Scientist: The target is a YlbF family regulator from a Gemmatimonadota bacterium: MTRMIEMAKDLGKALAQTDEYQVLKRTVSNAEGDQEMQELRVELEALEAKIQDALKDGSEPETSLKESYEKAVGQLQSNPTYQRLVSAQANFDKVLLKINRTIQEGISEGAESRIILP

The starting binder is this nanobody: QLQLVESGGGLVQAGGSMRLSCAASGTILIAFMGWHRQAPGKQRELVARIFGDIIDYDDSVKGRFTISRDNTKNTVYLQMNSLKVEDTAVYYCAAERPPLDWRKGTTEIYWGQGTQVTVSS

Structure prediction before any mutation:
Amino acid sequence: MTRMIEMAKDLGKALAQTDEYQVLKRTVSNAEGDQEMQELRVELEALEAKIQDALKDGSEPETSLKESYEKAVGQLQSNPTYQRLVSAQANFDKVLLKINRTIQEGISEGAESRIILP
Amino acid sequence: QLQLVESGGGLVQAGGSMRLSCAASGTILIAFMGWHRQAPGKQRELVARIFGDIIDYDDSVKGRFTISRDNTKNTVYLQMNSLKVEDTAVYYCAAERPPLDWRKGTTEIYWGQGTQVTVSS
């Protein structure tokens, strides 16, 4: 168990050195500094909370609330800083997917199994 | 909450063209939309995806496939030209919903039911 934990830490260190992670780190920093994006995120969180409250009461959200939500979503989706953040997250997720597949291959190679042939 | 309605697909001869479309229903935050494909015996792999000005293509389809998006309809289109037998696969529409706070979650991926595309020689 201790060796597996050490190997996992070494893997994490290697992941941090990938171009994909470095880009993600920069886009997170840029997002934290983008005032428009941060204001939209806060607004969307509040709008989503109000929509959830209406649904909990068994009500349909008001049309004006839905329109405000749709407008804020459109503004966020068109923000270049947000687009770059989402893209960087997606690219790093691909790296993690490859790692997970490699781990599954390793499990299969390390597993003892018997295949009974006809 | 989110439903993906796929259309298009079918049988086409090599060298031919085909257009896929996928509409997302619902008023939730969607970032990337696009397609992945899965050929028999292979893993599902990205074909193309689009979000705003950012477009990713798999190298095997660059120059032959074009993805576009109509944000007013939340619909994505894949124009497939110069089709090859190797393009034969089930094509799955995908819509990616990132968390509003990246610190508190992961991107959810919503999948369509899949559309068979068969390219005959």

Where do they meet?

Colleague: On a helical surface of the target, where nonpolar residues such as Leu85 and Val86 lie among polar ones such as Glu32, Glu48 and Gln77. All three of the nanobody's binding loops, the CDRs, take part. Every structure and outcome here is computed rather than measured. Numbering runs sequentially along each chain, without an antibody scheme.

Scientist: What happens with F51L in CDR2 and W102L in CDR3?

Colleague: Predicted binding is greatly reduced. The binder's Phe51 rests against target Gln77, Tyr82, Gln83 and Val86, and its Trp102 against target Val28, Glu32, Met37 and Leu85. With both leucines, no reliable binding arrangement emerges. Leucine may be too small to replace one or both rings.

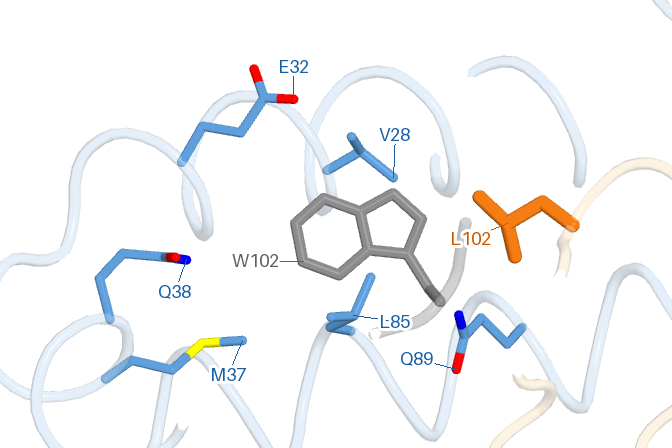
W102L is laid onto the earlier pose near target Met37 and Leu85, with the old side chain gray, the new one orange and target residues blue. Throughout, dashed lines are the polar contacts of just the one model drawn; the discussion ignores those that don't recur across predictions.

Scientist: And T27P and I30T in CDR1, with R49N in CDR2?

Colleague: This step is expected to reduce affinity sharply. Originally, the binder's Ile30 backbone hydrogen-bonds to target Gln77 and its Arg49 to target Asn91, while its Thr27 only grazes the surface. The variant cannot be placed with confidence, so the cause is unclear.

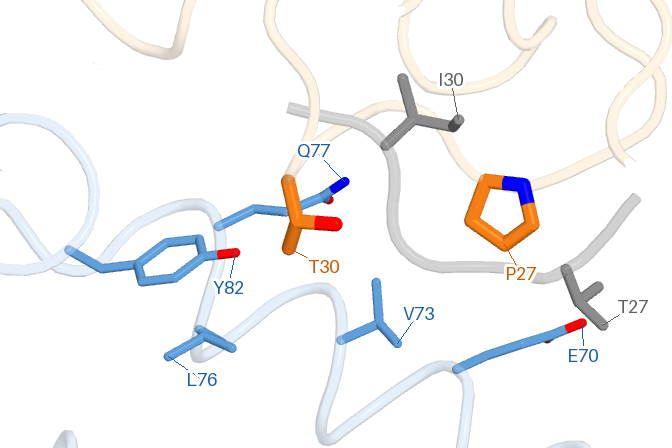
I30T and T27P are overlaid on the earlier pose near target Glu70, Val73 and Gln77.

Scientist: What about L29N in CDR1, with P99N and G105R in CDR3?

Colleague: Predicted binding is improved, and this becomes the running best. Where binder Leu29 leans on target Leu76 and Gln77, Asn29 hydrogen-bonds to Gln77 and Tyr82, touches Val73 and makes a backbone bond to Tyr69. Its amide seems suited to these polar partners. Unlike glycine, binder Arg105 reaches target Tyr21 and Leu24, while position 99 makes no lasting contact either way. No single mutation can take the credit.

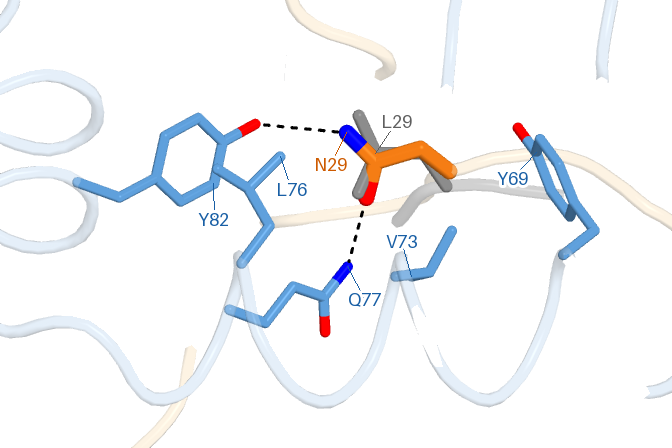
L29N is shown with target Tyr69, Gln77 and Tyr82.

Scientist: How do F51Y and D56W in CDR2 fare with W102Y?

Colleague: They greatly reduce predicted binding. The step removes binder Asp56, which forms a salt bridge with target Lys94, and alters two well-packed rings. Any of these could matter, and the variant's placement is too uncertain to say which.

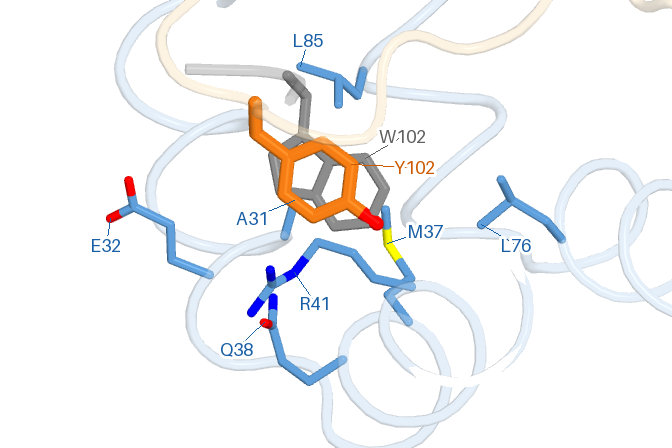
W102Y is shown among target Glu32, Met37, Arg41 and Leu85.

Scientist: What do T27Q and A31Y do in CDR1?

Colleague: Affinity is expected to fall steeply. Binder residue 27 trades packing against target Tyr69 for a hydrogen bond to Glu70. Binder Ala31 touches target Val86, but tyrosine finds no stable partner. The nanobody shifts, perhaps because the ring cannot fit where alanine sits.

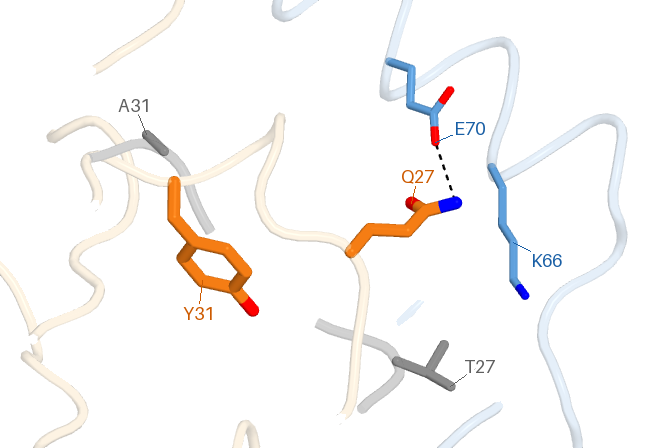
T27Q and A31Y are shown with target Lys66 and Glu70, the old binder laid onto the new pose.

Scientist: And I30P with F51N?

Colleague: Predicted binding is reduced. Binder Pro30 keeps the backbone bond to target Gln77, but Asn51 only brushes target Val86, giving up phenylalanine's broad contact. That loss is a plausible cause, although binder Asn29 also loses hydrogen bonds.

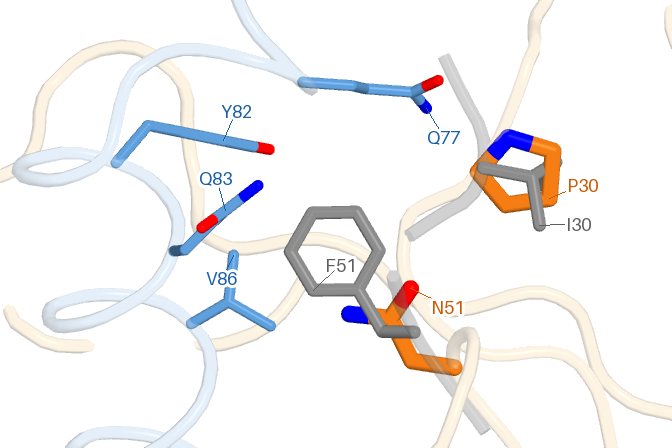
F51N and I30P appear beside target Gln77, Tyr82 and Val86.

Scientist: What comes of R49L and I54L in CDR2, with R97H in CDR3?

Colleague: A large reduction in predicted binding. In the running best, binder Arg49 and Ile54 touch target Ala90 and Gln83 respectively, and binder Arg97 forms a salt bridge with target Glu48. Histidine, shorter and mostly neutral, probably cannot keep that bridge, but there is no dependable pose to check.

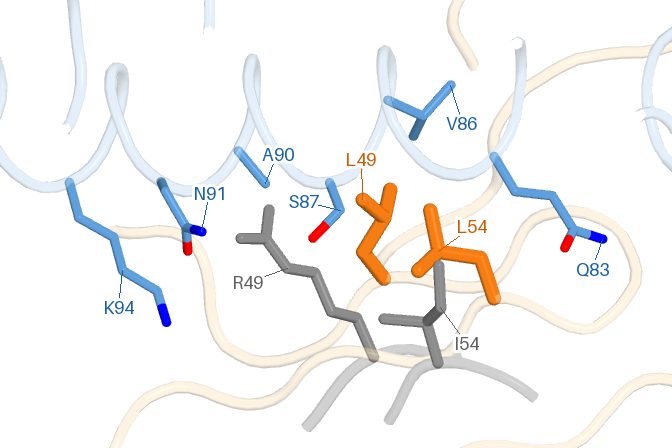
I54L and R49L appear with target Gln83, Ala90 and Lys94.

Scientist: How about N29I with R103W in CDR3?

Colleague: The pair is expected to reduce affinity greatly, and leaves the docking unresolved. Isoleucine cannot make asparagine's side-chain hydrogen bonds, and tryptophan cannot replace the salt bridge from binder Arg103 to target Glu32. Either loss might be responsible.

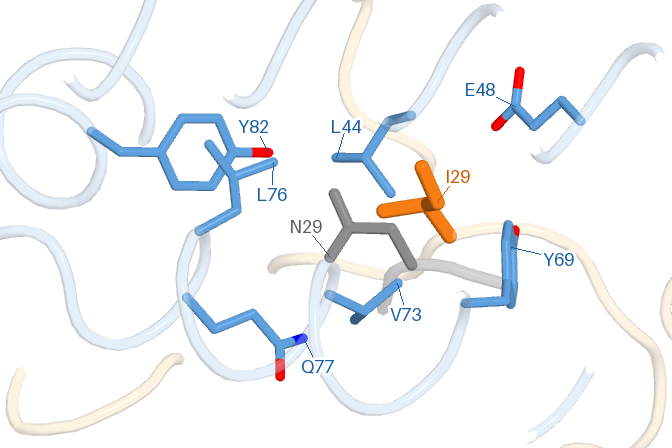
N29I is drawn with target Tyr69, Val73, Gln77 and Tyr82.

Scientist: And I30Y, R49Y and I54N together?

Colleague: Predicted binding drops a long way. Binder Tyr30 lies against target Gln77 and Gln83, and binder Tyr49 replaces a like-charge approach to target Lys94 with a hydrogen bond. However, binder residue 54 lets go of target Gln83, and binder Thr27 and Asn29 lose contacts with target Tyr69. Attractive local gains apparently fail to cover losses elsewhere.

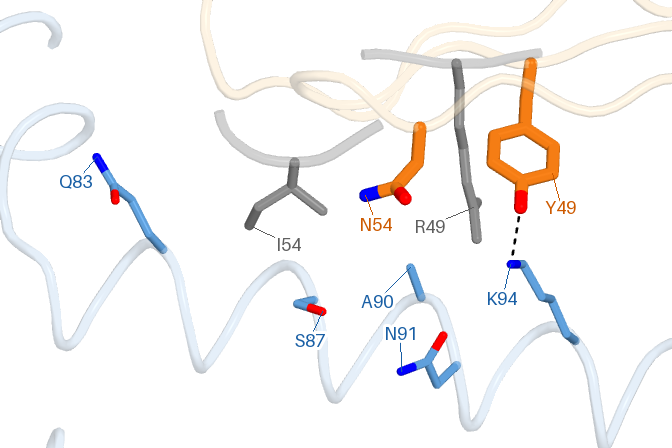
R49Y and I54N are drawn with target Gln83, Ala90 and Lys94.

Scientist: What follows from G52K in CDR2 and P98L in CDR3?

Colleague: They are expected to enhance affinity, and both join the running best. Binder Lys52 reaches target Gln77, where glycine has no regular partner. Binder Leu98 settles against target Tyr82, Leu85, Val86 and Gln89, a patch proline only skims. Both longer side chains plausibly fill unused space.

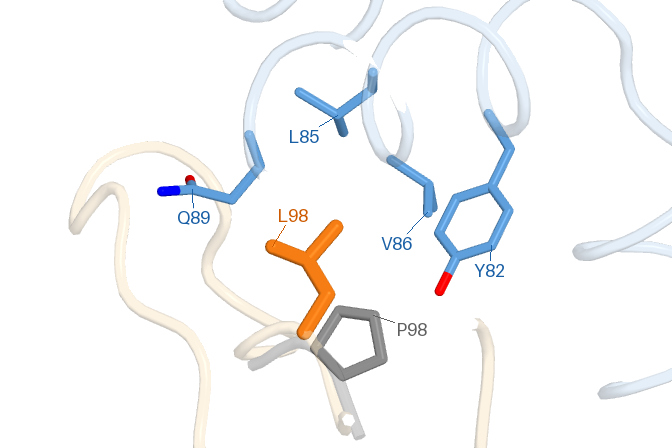
P98L is shown against target Tyr82, Leu85, Val86 and Gln89.

Scientist: What about I28M and I30E in CDR1?

Colleague: Predicted binding is much reduced. Binder residue 28 still hardly meets target Tyr69, and residue 30 keeps its backbone bond. Binder Asn29 loses its bond to target Tyr82, but the contacts do not readily explain so large a drop.

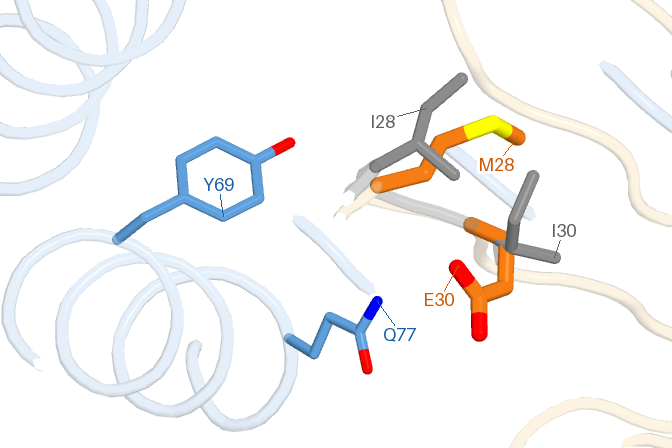
I30E and I28M appear beside target Tyr69 and Gln77.

Scientist: And L100E with R103V in CDR3?

Colleague: This step is expected to reduce affinity. Binder Leu100 lies against target Leu44 and Glu45, whereas glutamate loses that packing and sits near target Glu48, where repulsion is likely. Binder Val103 still touches target Glu32, though losing the positive charge may also cost something.

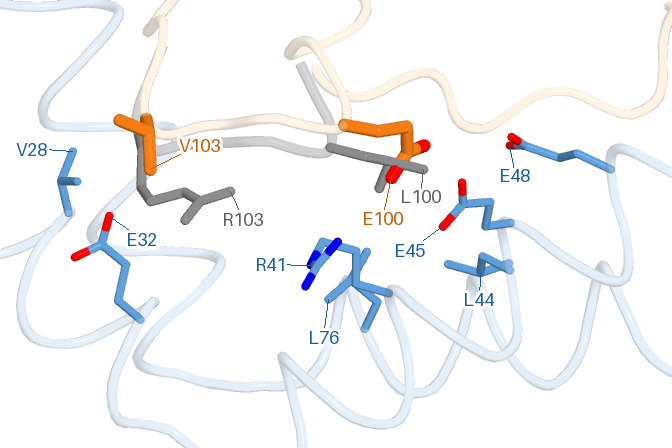
L100E and R103V are shown with target Glu32, Leu44, Glu45 and Glu48.

Scientist: What if N29L and R105G restore those starting residues?

Colleague: Predicted binding falls sharply. Binder Leu29 makes nonpolar contacts but lacks the hydrogen bonds to target Gln77 and Tyr82. Binder Gly105 gives up target Tyr21, Leu24 and Gln89, and the nanobody moves. At least one of the replaced residues seems to help hold it in place.

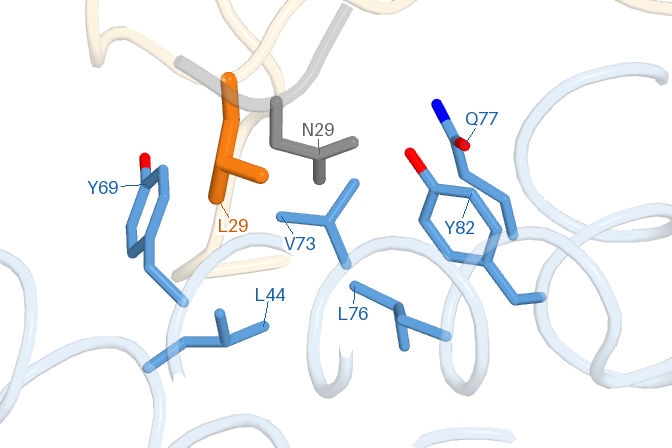
N29L appears among target Leu44, Tyr69, Val73 and Gln77.

Scientist: How do R97K and R103D fare?

Colleague: Expect a large loss of affinity. Binder Lys97 stays positive yet scarcely reaches target Glu48, so the salt bridge disappears. Binder Asp103 puts a negative charge beside target Glu32, arginine's former partner. Both reach and charge may matter near these glutamates.

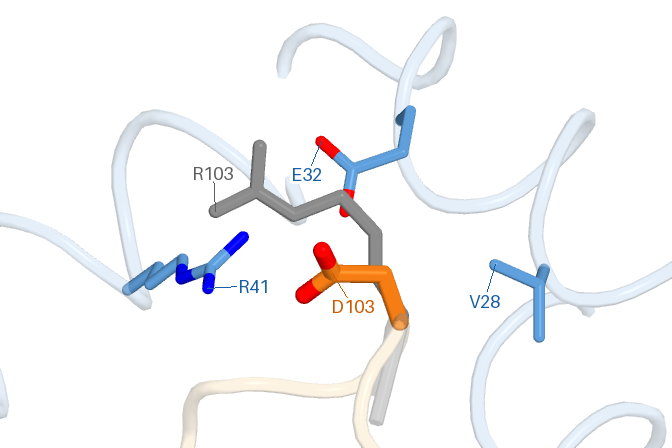
R103D is drawn with target Val28, Glu32 and Arg41.

Scientist: And N29T, K52Y and W102H?

Colleague: Predicted binding is strongly reduced, with no trustworthy pose. The mutations replace the binder's hydrogen-bonding Asn29, its Lys52 beside target Gln77, and its Trp102, which spans target Ala31, Met37, Arg41, Tyr82 and Leu85. Histidine probably covers less of that surface, but the effects cannot be separated.

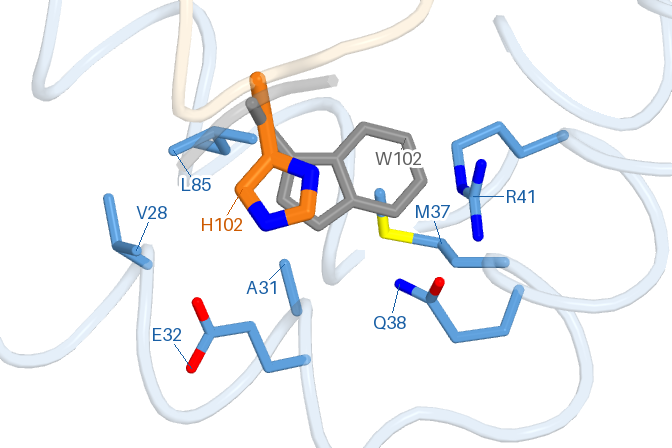
W102H is shown among target Ala31, Met37, Arg41 and Leu85.

Scientist: What do T27V and N99P do?

Colleague: They improve predicted binding and are carried forward. Binder Val27 keeps threonine's contacts with target Ile51 and Tyr69 and adds Lys66, so a methyl may suit this spot better than a hydroxyl. The restored Pro99 has no persistent target contact but may stiffen CDR3, where Trp102 now reaches target Leu76 and Thr106 makes a backbone bond to target Gln89.

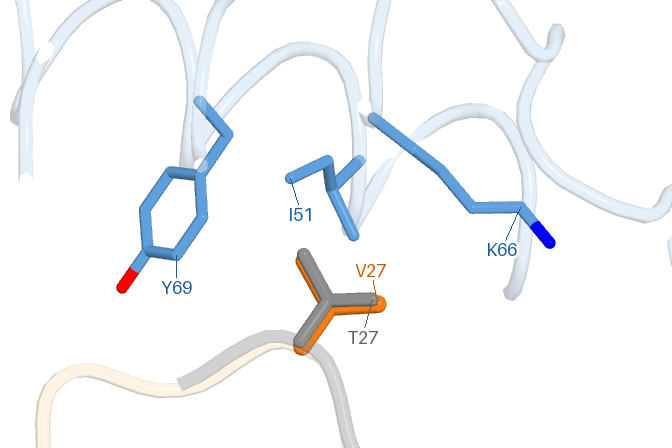
T27V appears beside target Ile51, Lys66 and Tyr69.

Scientist: Which design comes out best overall?

Colleague: The one carrying T27V, L29N, G52K, P98L and G105R, with predicted binding greatly improved over the start: QLQLVESGGGLVQAGGSMRLSCAASGVINIAFMGWHRQAPGKQRELVARIFKDIIDYDDSVKGRFTISRDNTKNTVYLQMNSLKVEDTAVYYCAAERLPLDWRKRTTEIYWGQGTQVTVSS

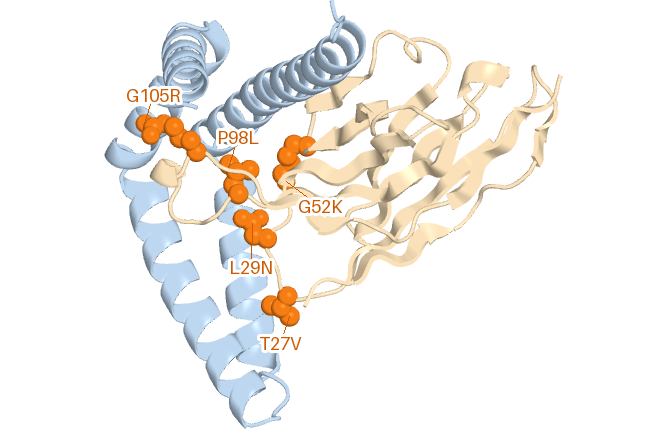
The final complex shows the target in pale blue and the binder in pale orange, with side chains that differ from the start as orange spheres.

Scientist: So what does this target want from a binder?

Colleague: The predictions favor large hydrophobic side chains over target Tyr82, Leu85 and Val86, supplied by binder Phe51, Leu98 and Trp102, with a small Ala31 alongside. They favor a hydrogen-bonding amide at binder position 29, facing target Gln77 and Tyr82. Around these, the preferred binder has nonpolar Val27 and Leu100, and long side chains at Lys52 and Arg105. It also matches charges, with Arg97, Arg103 and Asp56 facing target Glu48, Glu32 and Lys94 respectively.

The predictions disfavor variants that shrink the binder's aromatic residues at 51 or 102, put a bulky ring at 31, replace Asn29, or bring acids near the target's glutamates. Swaps at binder position 30 also appear only in variants predicted to bind less well, even when the backbone bond survives. Because every step combines mutations, each preference for a single position remains an inference.